# Nanobody mutants at a strand-rich surface of human 2B4

The surface covered by this nanobody lies on the Ig-like domain of human natural killer cell receptor 2B4. It is formed mainly by strands from the two ends of the domain's sequence, together with their adjoining loops.

Target sequence: CQGSADHVVSISGVPLQLQPNSIQTKVDSIAWKKLLPSQNGFHHILKWENGSLPSNTSNDRFSFIVKNLSLLIKAAQQQDSGLYCLEVTSISGKVQTATFQVFVFE

Starting nanobody sequence: EVQLVESGGGLVQPGGSLTLSCAASGSISSFDVLAWYRQAPGKKRELVAGINRSGNTIYADSVKGRFTISRDNAKNSVYLQMNSLRAEDTAVYYCAVVSTLREPERHWGQGTLVTVSS

Computed backbone of the complex, before any changes:
């Protein structure tokens, strides 16, 4: 993921929604990822393909909101702080990204 | 709707100090987080400092040890004390309030310009 991150602030115990600015493309698929500094790389949180039924991830703490491509962290925790990236692949194959730097207060 | 007015910006030499103030039209004790952001030309706004209801603070790494956020609930004001200023601190500084009760909302002031130049 590249570009400047949107900085997002929240507190522990409340829902936290990371919503990209308007994406003006016909979406084929998306991936939400989080940077894991110990592994120096992004790890997938969830993926979604257009035309599939909405599904939850195997991790029950996260949900995908299809209408606006958002990641919902159901109850934020301090360890949810960090760098998140959304990759959106259009039907033409173009990739757009949105990056979020998240700070969760205790 | 809350209104925020920043003040205290100006021209300052490197190594100098400046105090920014933010006056709110509503009670600041009702917001979950009070924050200062800044935006340099051609850059996205970035978090500088934040303070929650309990008084816990966070700071961007670039300002840690030099800047201090504080609030005065009786005066409905948020402050940013900036010490040891550097050229890279030049930016428009914005006060923000954040509520997480419904959908996360950020309300911004108009900004105050800080220029650090010899």
């Amino acid at each position: 993921c590249q570009g400047s991150a949107d900085h997002v602030v929240s507190i522990s115990g409340v829902p936290l929604q990371l919503q990209p600015n308007s994406i003006q493309t016909k979406v084929d698929s998306i991936a939400w990822k989080k940077l894991l500094p110990s592994q120096n790389g992004f790890h997938h949180i969830l993926k979604w393909e257009n035309g599939s039924l909405p599904s939850n991830t195997s991790n029950d703490r996260f949900s995908f909101i299809v209408k606006n491509l958002s990641l919902l962290i159901k109850a934020a925790q301090q360890q949810d702080s960090g760098l998140y990236c959304l990759e959106v692949t259009s039907i033409s194959g173009k990739v757009q990204t949105a990056t979020f730097q998240v700070f969760v207060f205790e | 709707e809350v209104q925020l007015v920043e003040s205290g910006g100006g021209l300052v030499q490197p190594g100098g100090s400046l105090t920014l103030s933010c006056a709110a039209s509503g009670s600041i004790s009702s917001f979950d987080v009070l924050a200062w952001y800044r935006q340099a030309p051609g850059k996205k706004r970035e978090l500088v400092a934040g303070i929650n209801r309990s008084g816990n603070t966070i700071y961007a790494d670039s300002v840690k040890g030099r800047f201090t956020i504080s609030r005065d609930n009786a005066k409905n004001s948020v402050y940013l004390q900036m010490n040891s200023l550097r050229a890279e601190d030049t930016a428009v500084y914005y006060c923000a309030v954040v509520s997480t009760l419904r959908e996360p909302e950020r309300h911004w002031g108009q900004g105050t310009l800080v220029t650090v130049s010899s």

All structures and outcomes described here reflect a computational model's assessment of the interface, and none is a laboratory measurement. Residues are numbered sequentially along each chain, without an antibody numbering scheme. Each mutant is made from, and compared with, the parent sequence, meaning the best design up to that point.

## 1. E105K

E105K reverses the charge of a binder CDR3 residue that has no consistent contact with the target. The predicted binding outcome, with the parent sequence as the point of comparison, is a loss.

The mutant cannot be placed reliably on 2B4. Direct contacts do not explain the result, although an effect on loop shape or overall charge is possible. E105 is retained.

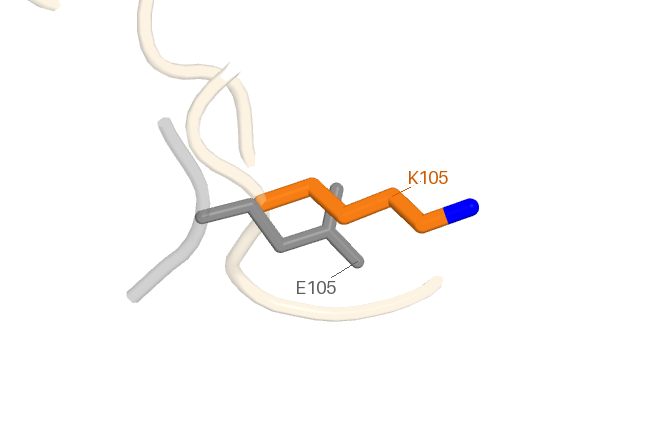
E105K laid onto the parent's pose, with the old side chain gray and the new one orange; target residues, blue in the close-ups, are too distant to be drawn here. The close-ups each come from a single predicted structure, whose polar contacts are dashed; the text follows the consensus of the predictions, so the two can differ.

## 2. T100S

Here T100S is examined, removing a methyl group from a CDR3 threonine that rests against target V14. Predicted binding is diminished by it.

The mutant's position on the target is uncertain. Serine preserves the hydroxyl, so the loss probably reflects the methyl group, which offers a small nonpolar surface to the target valine. The parent sequence is unchanged.

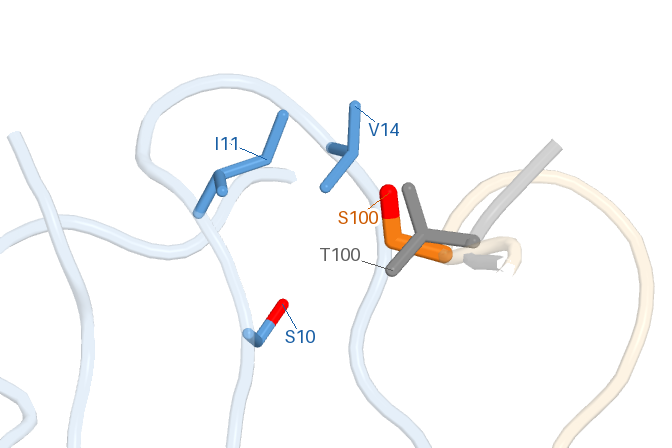
T100S with target S10, I11 and V14.

## 3. T100D

T100D replaces the same threonine, next to target V14, with a negatively charged residue. This variant's modelled grip on the target is much looser than before.

No dependable bound arrangement emerges. Aspartate lacks the methyl group, as serine does, and may also pay to shed water from its carboxylate beside a nonpolar patch. T100 stays.

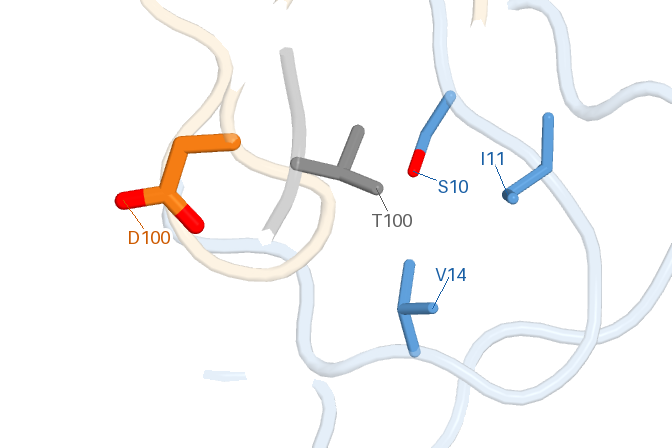
T100D laid onto the parent's pose, with target S10, I11 and V14.

## 4. G50L

G50L adds a branched side chain in CDR2, where glycine only grazes target F105. The model suggests that this leaves affinity far lower than before.

The complex is no longer predicted with confidence. Leucine ordinarily suits an aromatic neighbor, but the absence of a side chain may be what lets the nanobody approach the ring so closely. Glycine is kept.

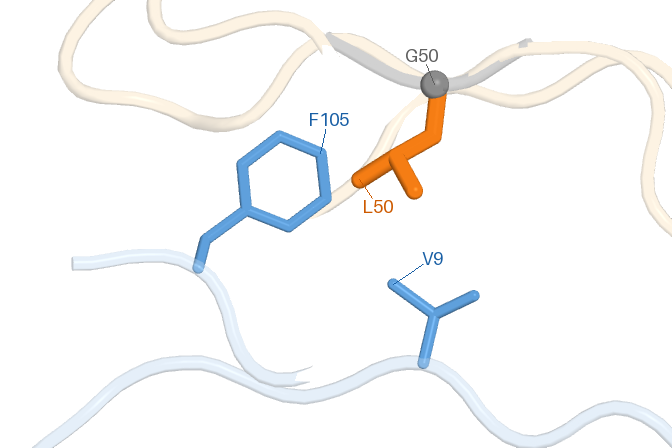
G50L overlaid on the parent's pose, with target V9 and F105.

## 5. V33W

V33W puts a large indole in place of a CDR1 valine that sits against target V9 and F105. The mutant is expected to bind much less avidly than the parent sequence.

Its contacts cannot be assigned reliably. The target patch is hydrophobic, so the likely difficulty is size, with a rigid double ring holding the surfaces apart. The mutation is dropped.

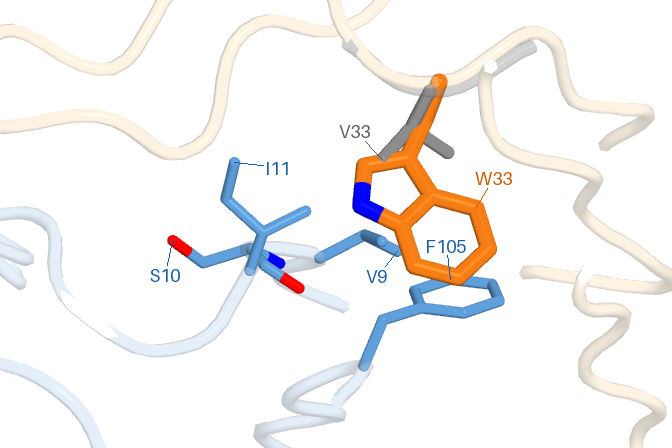
V33W overlaid on the parent's pose, with target V9, S10, I11 and F105.

## 6. I51L

I51L moves the branch point of a CDR2 side chain that has only marginal contact with target F105. The variant's predicted binding parallels that of the parent sequence.

Leucine brushes target F105 just as lightly. Matching volume and hydrophobicity appear sufficient at a position that contributes so little directly to the interface. With no advantage from the exchange, I51 remains.

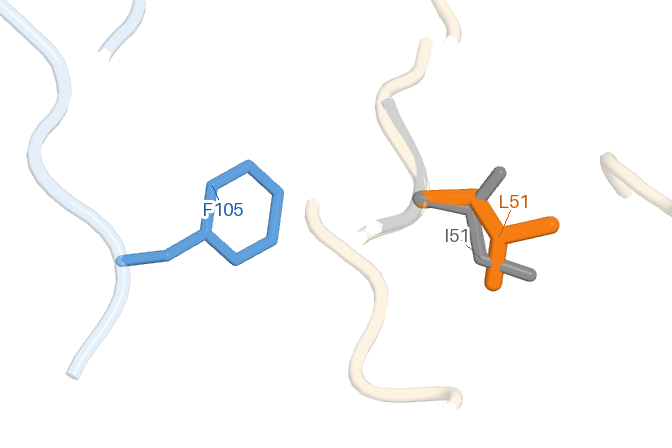
I51L beside target F105.

## 7. G50F

G50F installs an aromatic ring at the CDR2 glycine that lies just within reach of target F105. Relative to the parent sequence, the computed outcome is a large loss of binding.

No well-defined complex is obtained, and so there is no evidence of ring stacking. Together with G50L, this suggests that position 50 lacks room for bulk, whether aliphatic or aromatic. G50 is retained.

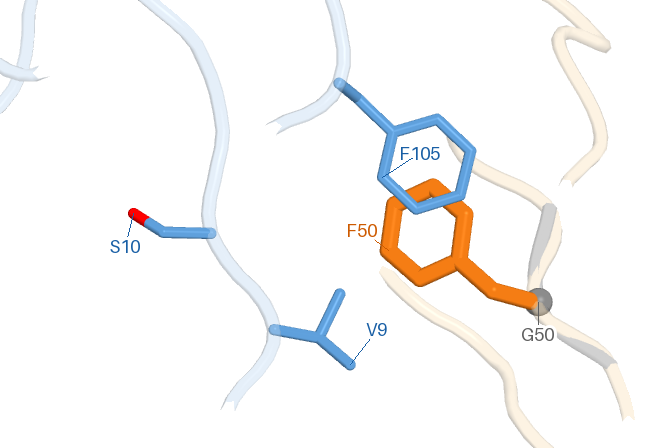
G50F laid onto the parent's pose, with target V9, S10 and F105.

## 8. I58V

This mutant carries I58V, which shortens by one carbon a CDR2 side chain lying against target F103 and F105. Binding is predicted to be greatly diminished.

The nanobody's placement becomes uncertain. Valine keeps the nonpolar character and branching of isoleucine, so the likely deficit is reach toward the target's phenylalanines. The mutation is not carried forward.

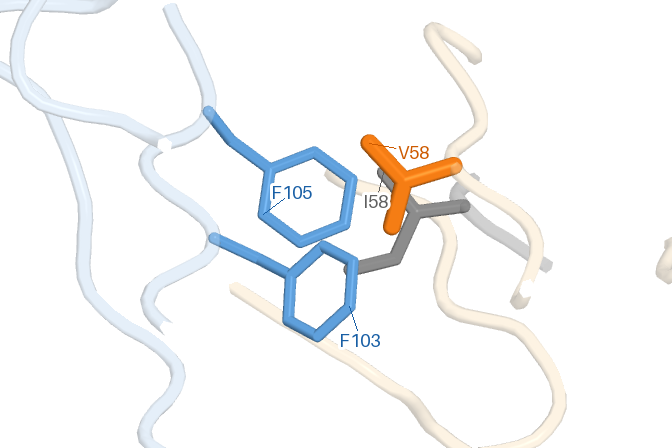
I58V with target F103 and F105.

## 9. R106A

R106A truncates a CDR3 arginine that forms a hydrogen bond with the backbone of target H7. The variant's predicted hold on the target is far looser than the parent's.

The model finds no convincing bound orientation. A methyl side chain can neither span the distance to the target strand nor form a hydrogen bond, which plausibly accounts for the loss. Alanine is not adopted.

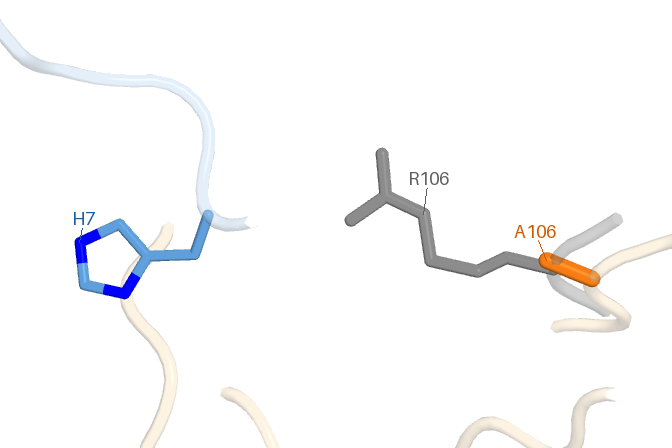
R106A superimposed on the parent's pose, with target H7.

## 10. N52T

N52T exchanges a CDR2 asparagine, which lies against target F105, for threonine. According to the model, affinity ends up lower than before.

The new contacts are unresolved. Threonine is still polar, but it branches close to the backbone and lacks the flat amide that may fit well beside the aromatic ring. N52 is kept.

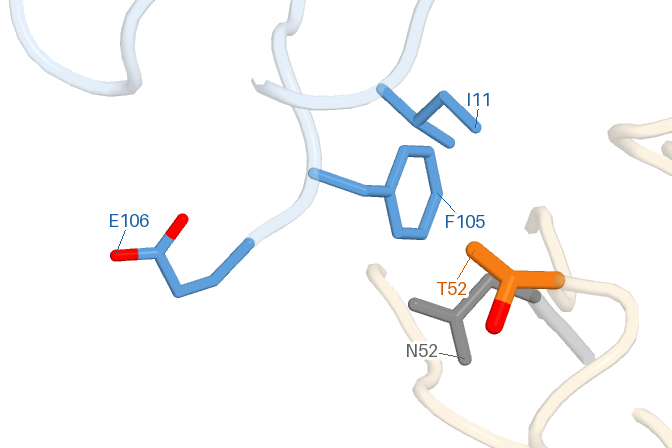
N52T with target I11, F105 and E106.

## 11. I51F

I51F enlarges the CDR2 isoleucine that skims target F105. The mutant is expected to bind less avidly than the parent sequence.

It has no trustworthy placement on the target. Since leucine is tolerated here, the larger, stiffer ring may disturb the nanobody's own packing around CDR2, although the sparse target contact cannot establish this. I51 stays.

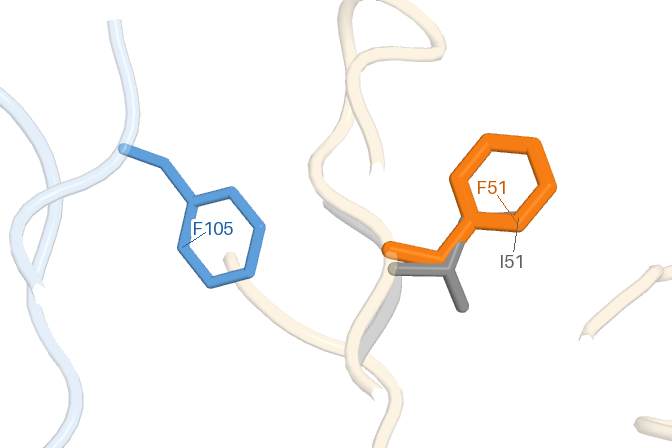
I51F beside target F105.

## 12. N52L

N52L replaces the CDR2 amide next to target F105 with a nonpolar side chain of similar shape. In the prediction, this variant underperforms the parent sequence by a wide margin.

The binding geometry is again uncertain. Taken with N52T, the result suggests that both polarity and shape matter: threonine keeps some hydrogen-bonding ability, whereas leucine's side chain has none. Asparagine is retained.

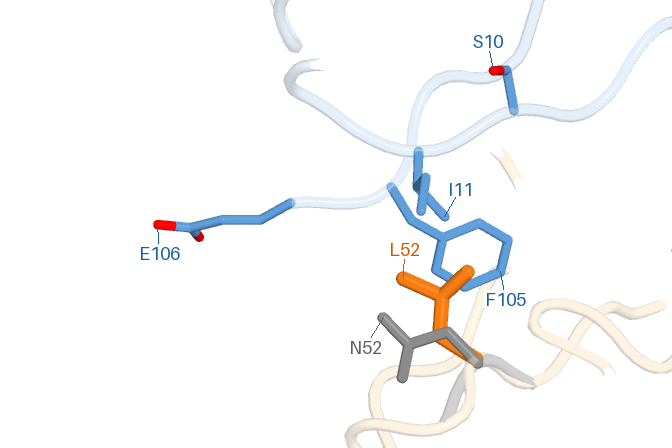
N52L superimposed on the parent's pose, with target S10, I11, F105 and E106.

## 13. D32I

D32I makes a hydrophobic residue of the CDR1 aspartate that contacts target I11. Judged against the parent sequence, the predicted result is a loss of binding.

The mutant yields no reliable complex. Pairing isoleucines might seem favorable, and the original contact does not explain the decline. A short polar side chain may better suit the loop's conformation or its exposure to water. D32 remains.

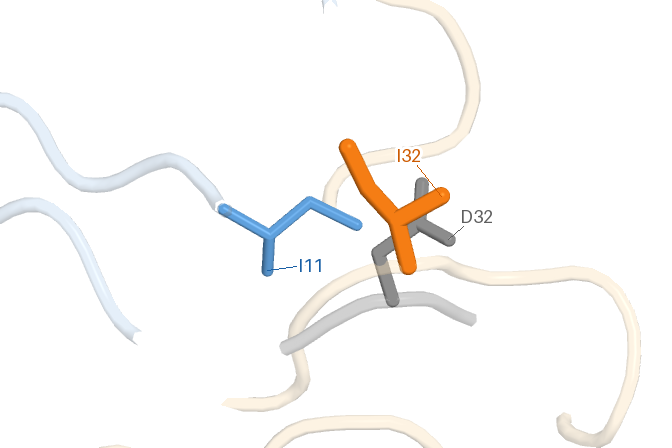
D32I beside target I11.

## 14. R106Y

Here R106Y is examined, substituting tyrosine for the CDR3 arginine that hydrogen-bonds to the backbone of target H7. Predicted binding is enhanced by it.

Y106 hydrogen-bonds to the backbone of target V9 instead and also lies against that valine. Nearby, binder P104 gains contact with target L16. Unlike alanine, tyrosine can still reach the strand with a polar group, and its ring probably complements the nonpolar surface better than arginine does. R106Y joins the parent sequence.

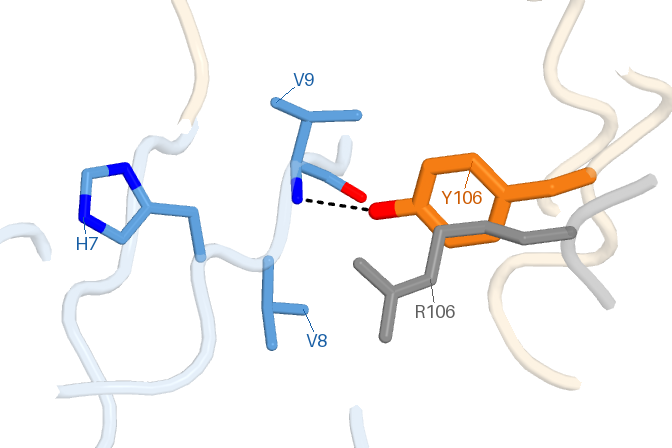
R106Y with target H7, V8 and V9.

## 15. V33I

V33I adds one carbon to the CDR1 valine that meets target V9 and F105. The variant's modelled grip on the target is tighter than before.

I33 preserves those contacts and extends to target S10 and I11. The contrast with tryptophan, tested in an earlier parent, suggests a limited space that a modest aliphatic extension fills without crowding. V33I is carried forward alongside R106Y.

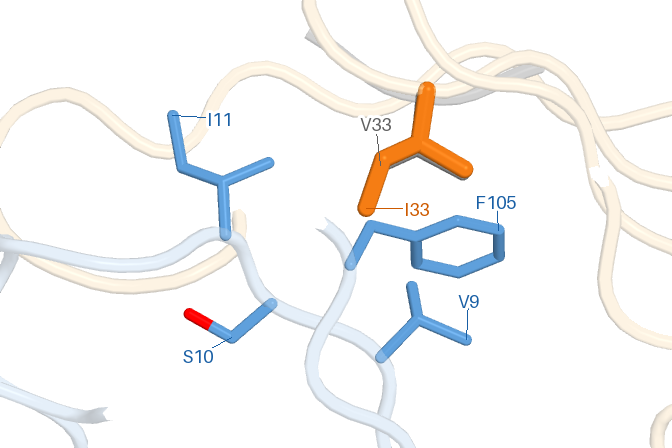
V33I with target V9, S10, I11 and F105.

## 16. L101S

L101S places a small polar residue in CDR3, where leucine makes only glancing contact with target V14 and P15. The model suggests that this leaves affinity higher than before.

S101 itself only brushes target V14, P15 and L16, and the substantial changes involve its neighbors. Binder T100 gains contact with target S10, while the backbone of binder R102 hydrogen-bonds to the backbones of target P15 and Q17. Removing a bulky, little-used side chain probably lets the loop settle along the target's main chain. L101S enters the parent sequence.

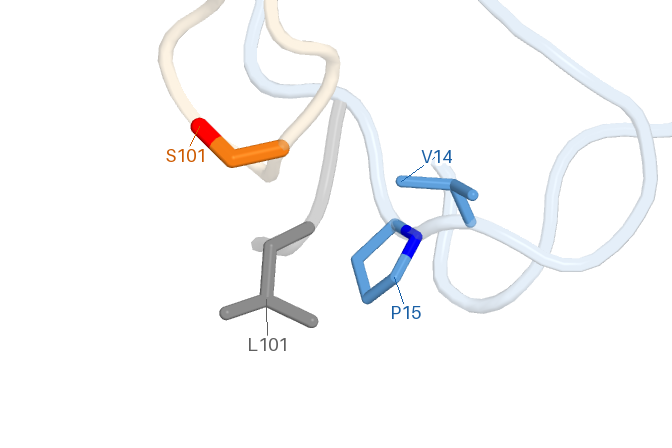
L101S with target V14 and P15.

## 17. D32W

D32W introduces tryptophan at the CDR1 aspartate that rests on target I11. The mutant is predicted to bind far less avidly than the parent sequence.

Despite its size, W32 scarcely reaches target I11. Binder R102 gains contact with target P15, but binder N56 no longer lies against target E106. The ring may shift the nanobody without adding useful packing, consistent with the preference for a short polar residue inferred from D32I. Aspartate is kept.

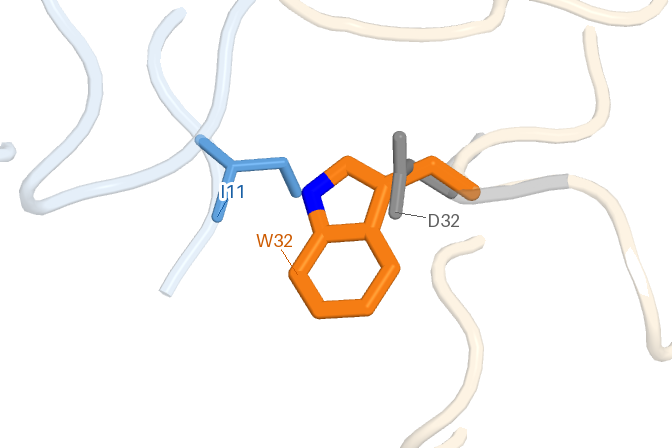
D32W beside target I11.

## 18. I58Q

I58Q puts a longer, polar side chain in place of the CDR2 isoleucine that meets target F103 and F105. The variant's computed binding roughly parallels that of the parent sequence.

Q58 stays against target F105 and trades the F103 contact for a hydrogen bond to the backbone of target V104. Binder D32 also loses its packing against target I11. The gains and losses appear to balance. With I58V, tested in an earlier parent, this suggests that reach matters more here than strict hydrophobicity. I58 is retained.

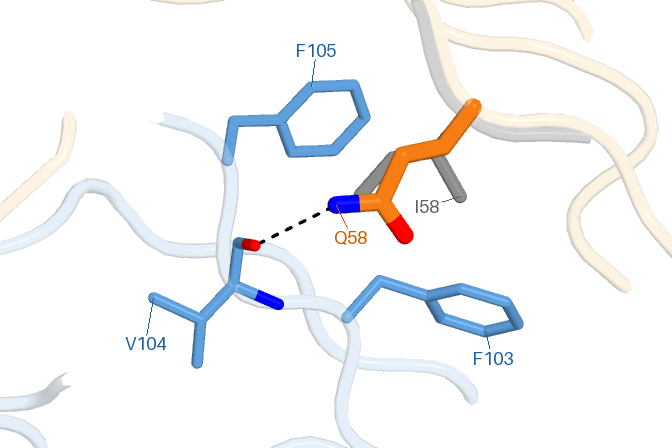
I58Q with target F103, V104 and F105.

## The resulting design and the preferences of the target

The best design of the series combines V33I, L101S and R106Y. It is predicted to bind far better than the starting nanobody, and its interface is modelled with confidence.

Final nanobody sequence: EVQLVESGGGLVQPGGSLTLSCAASGSISSFDILAWYRQAPGKKRELVAGINRSGNTIYADSVKGRFTISRDNAKNSVYLQMNSLRAEDTAVYYCAVVSTSREPEYHWGQGTLVTVSS

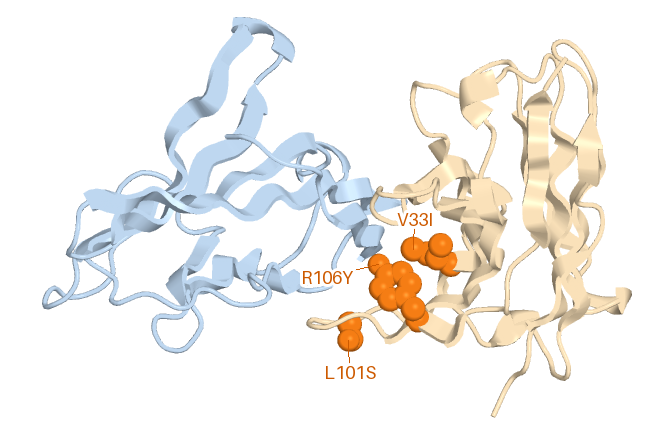
The whole final complex, with the target pale blue, the binder pale orange and the side chains that differ from the start shown as orange spheres.

The predictions favor a binder that closely covers the nonpolar patch formed by target V9, I11, F103 and F105. Binder I33, L47, I58, V98 and Y106 supply much of this cover. Position 33 is best served by a medium aliphatic side chain, and position 58 by one longer than valine. At position 106, tyrosine is favored, combining ring packing with a hydrogen bond to the target backbone.

Polar contacts surround this patch in the model. Binder N52 and N56 hydrogen-bond to target E106, and serine at binder position 101 appears to let R102 pair with the backbone of target P15 and Q17. The framework also contributes, though it is not tested by mutation: binder Y37 and L47 hydrogen-bond to target H7, and binder K44 forms a salt bridge with target D6.

Elsewhere on the binder, the predictions favor keeping D32, G50, N52, T100 and E105, with isoleucine or leucine at position 51. They disfavor bulk at 50, tryptophan at 33, hydrophobic replacements at 32 and 52, truncation at 58 or 106, serine or aspartate at 100, and charge reversal at 105. Overall, the modelled surface favors side chains sized to the available space and hydrogen bonds to its exposed backbone.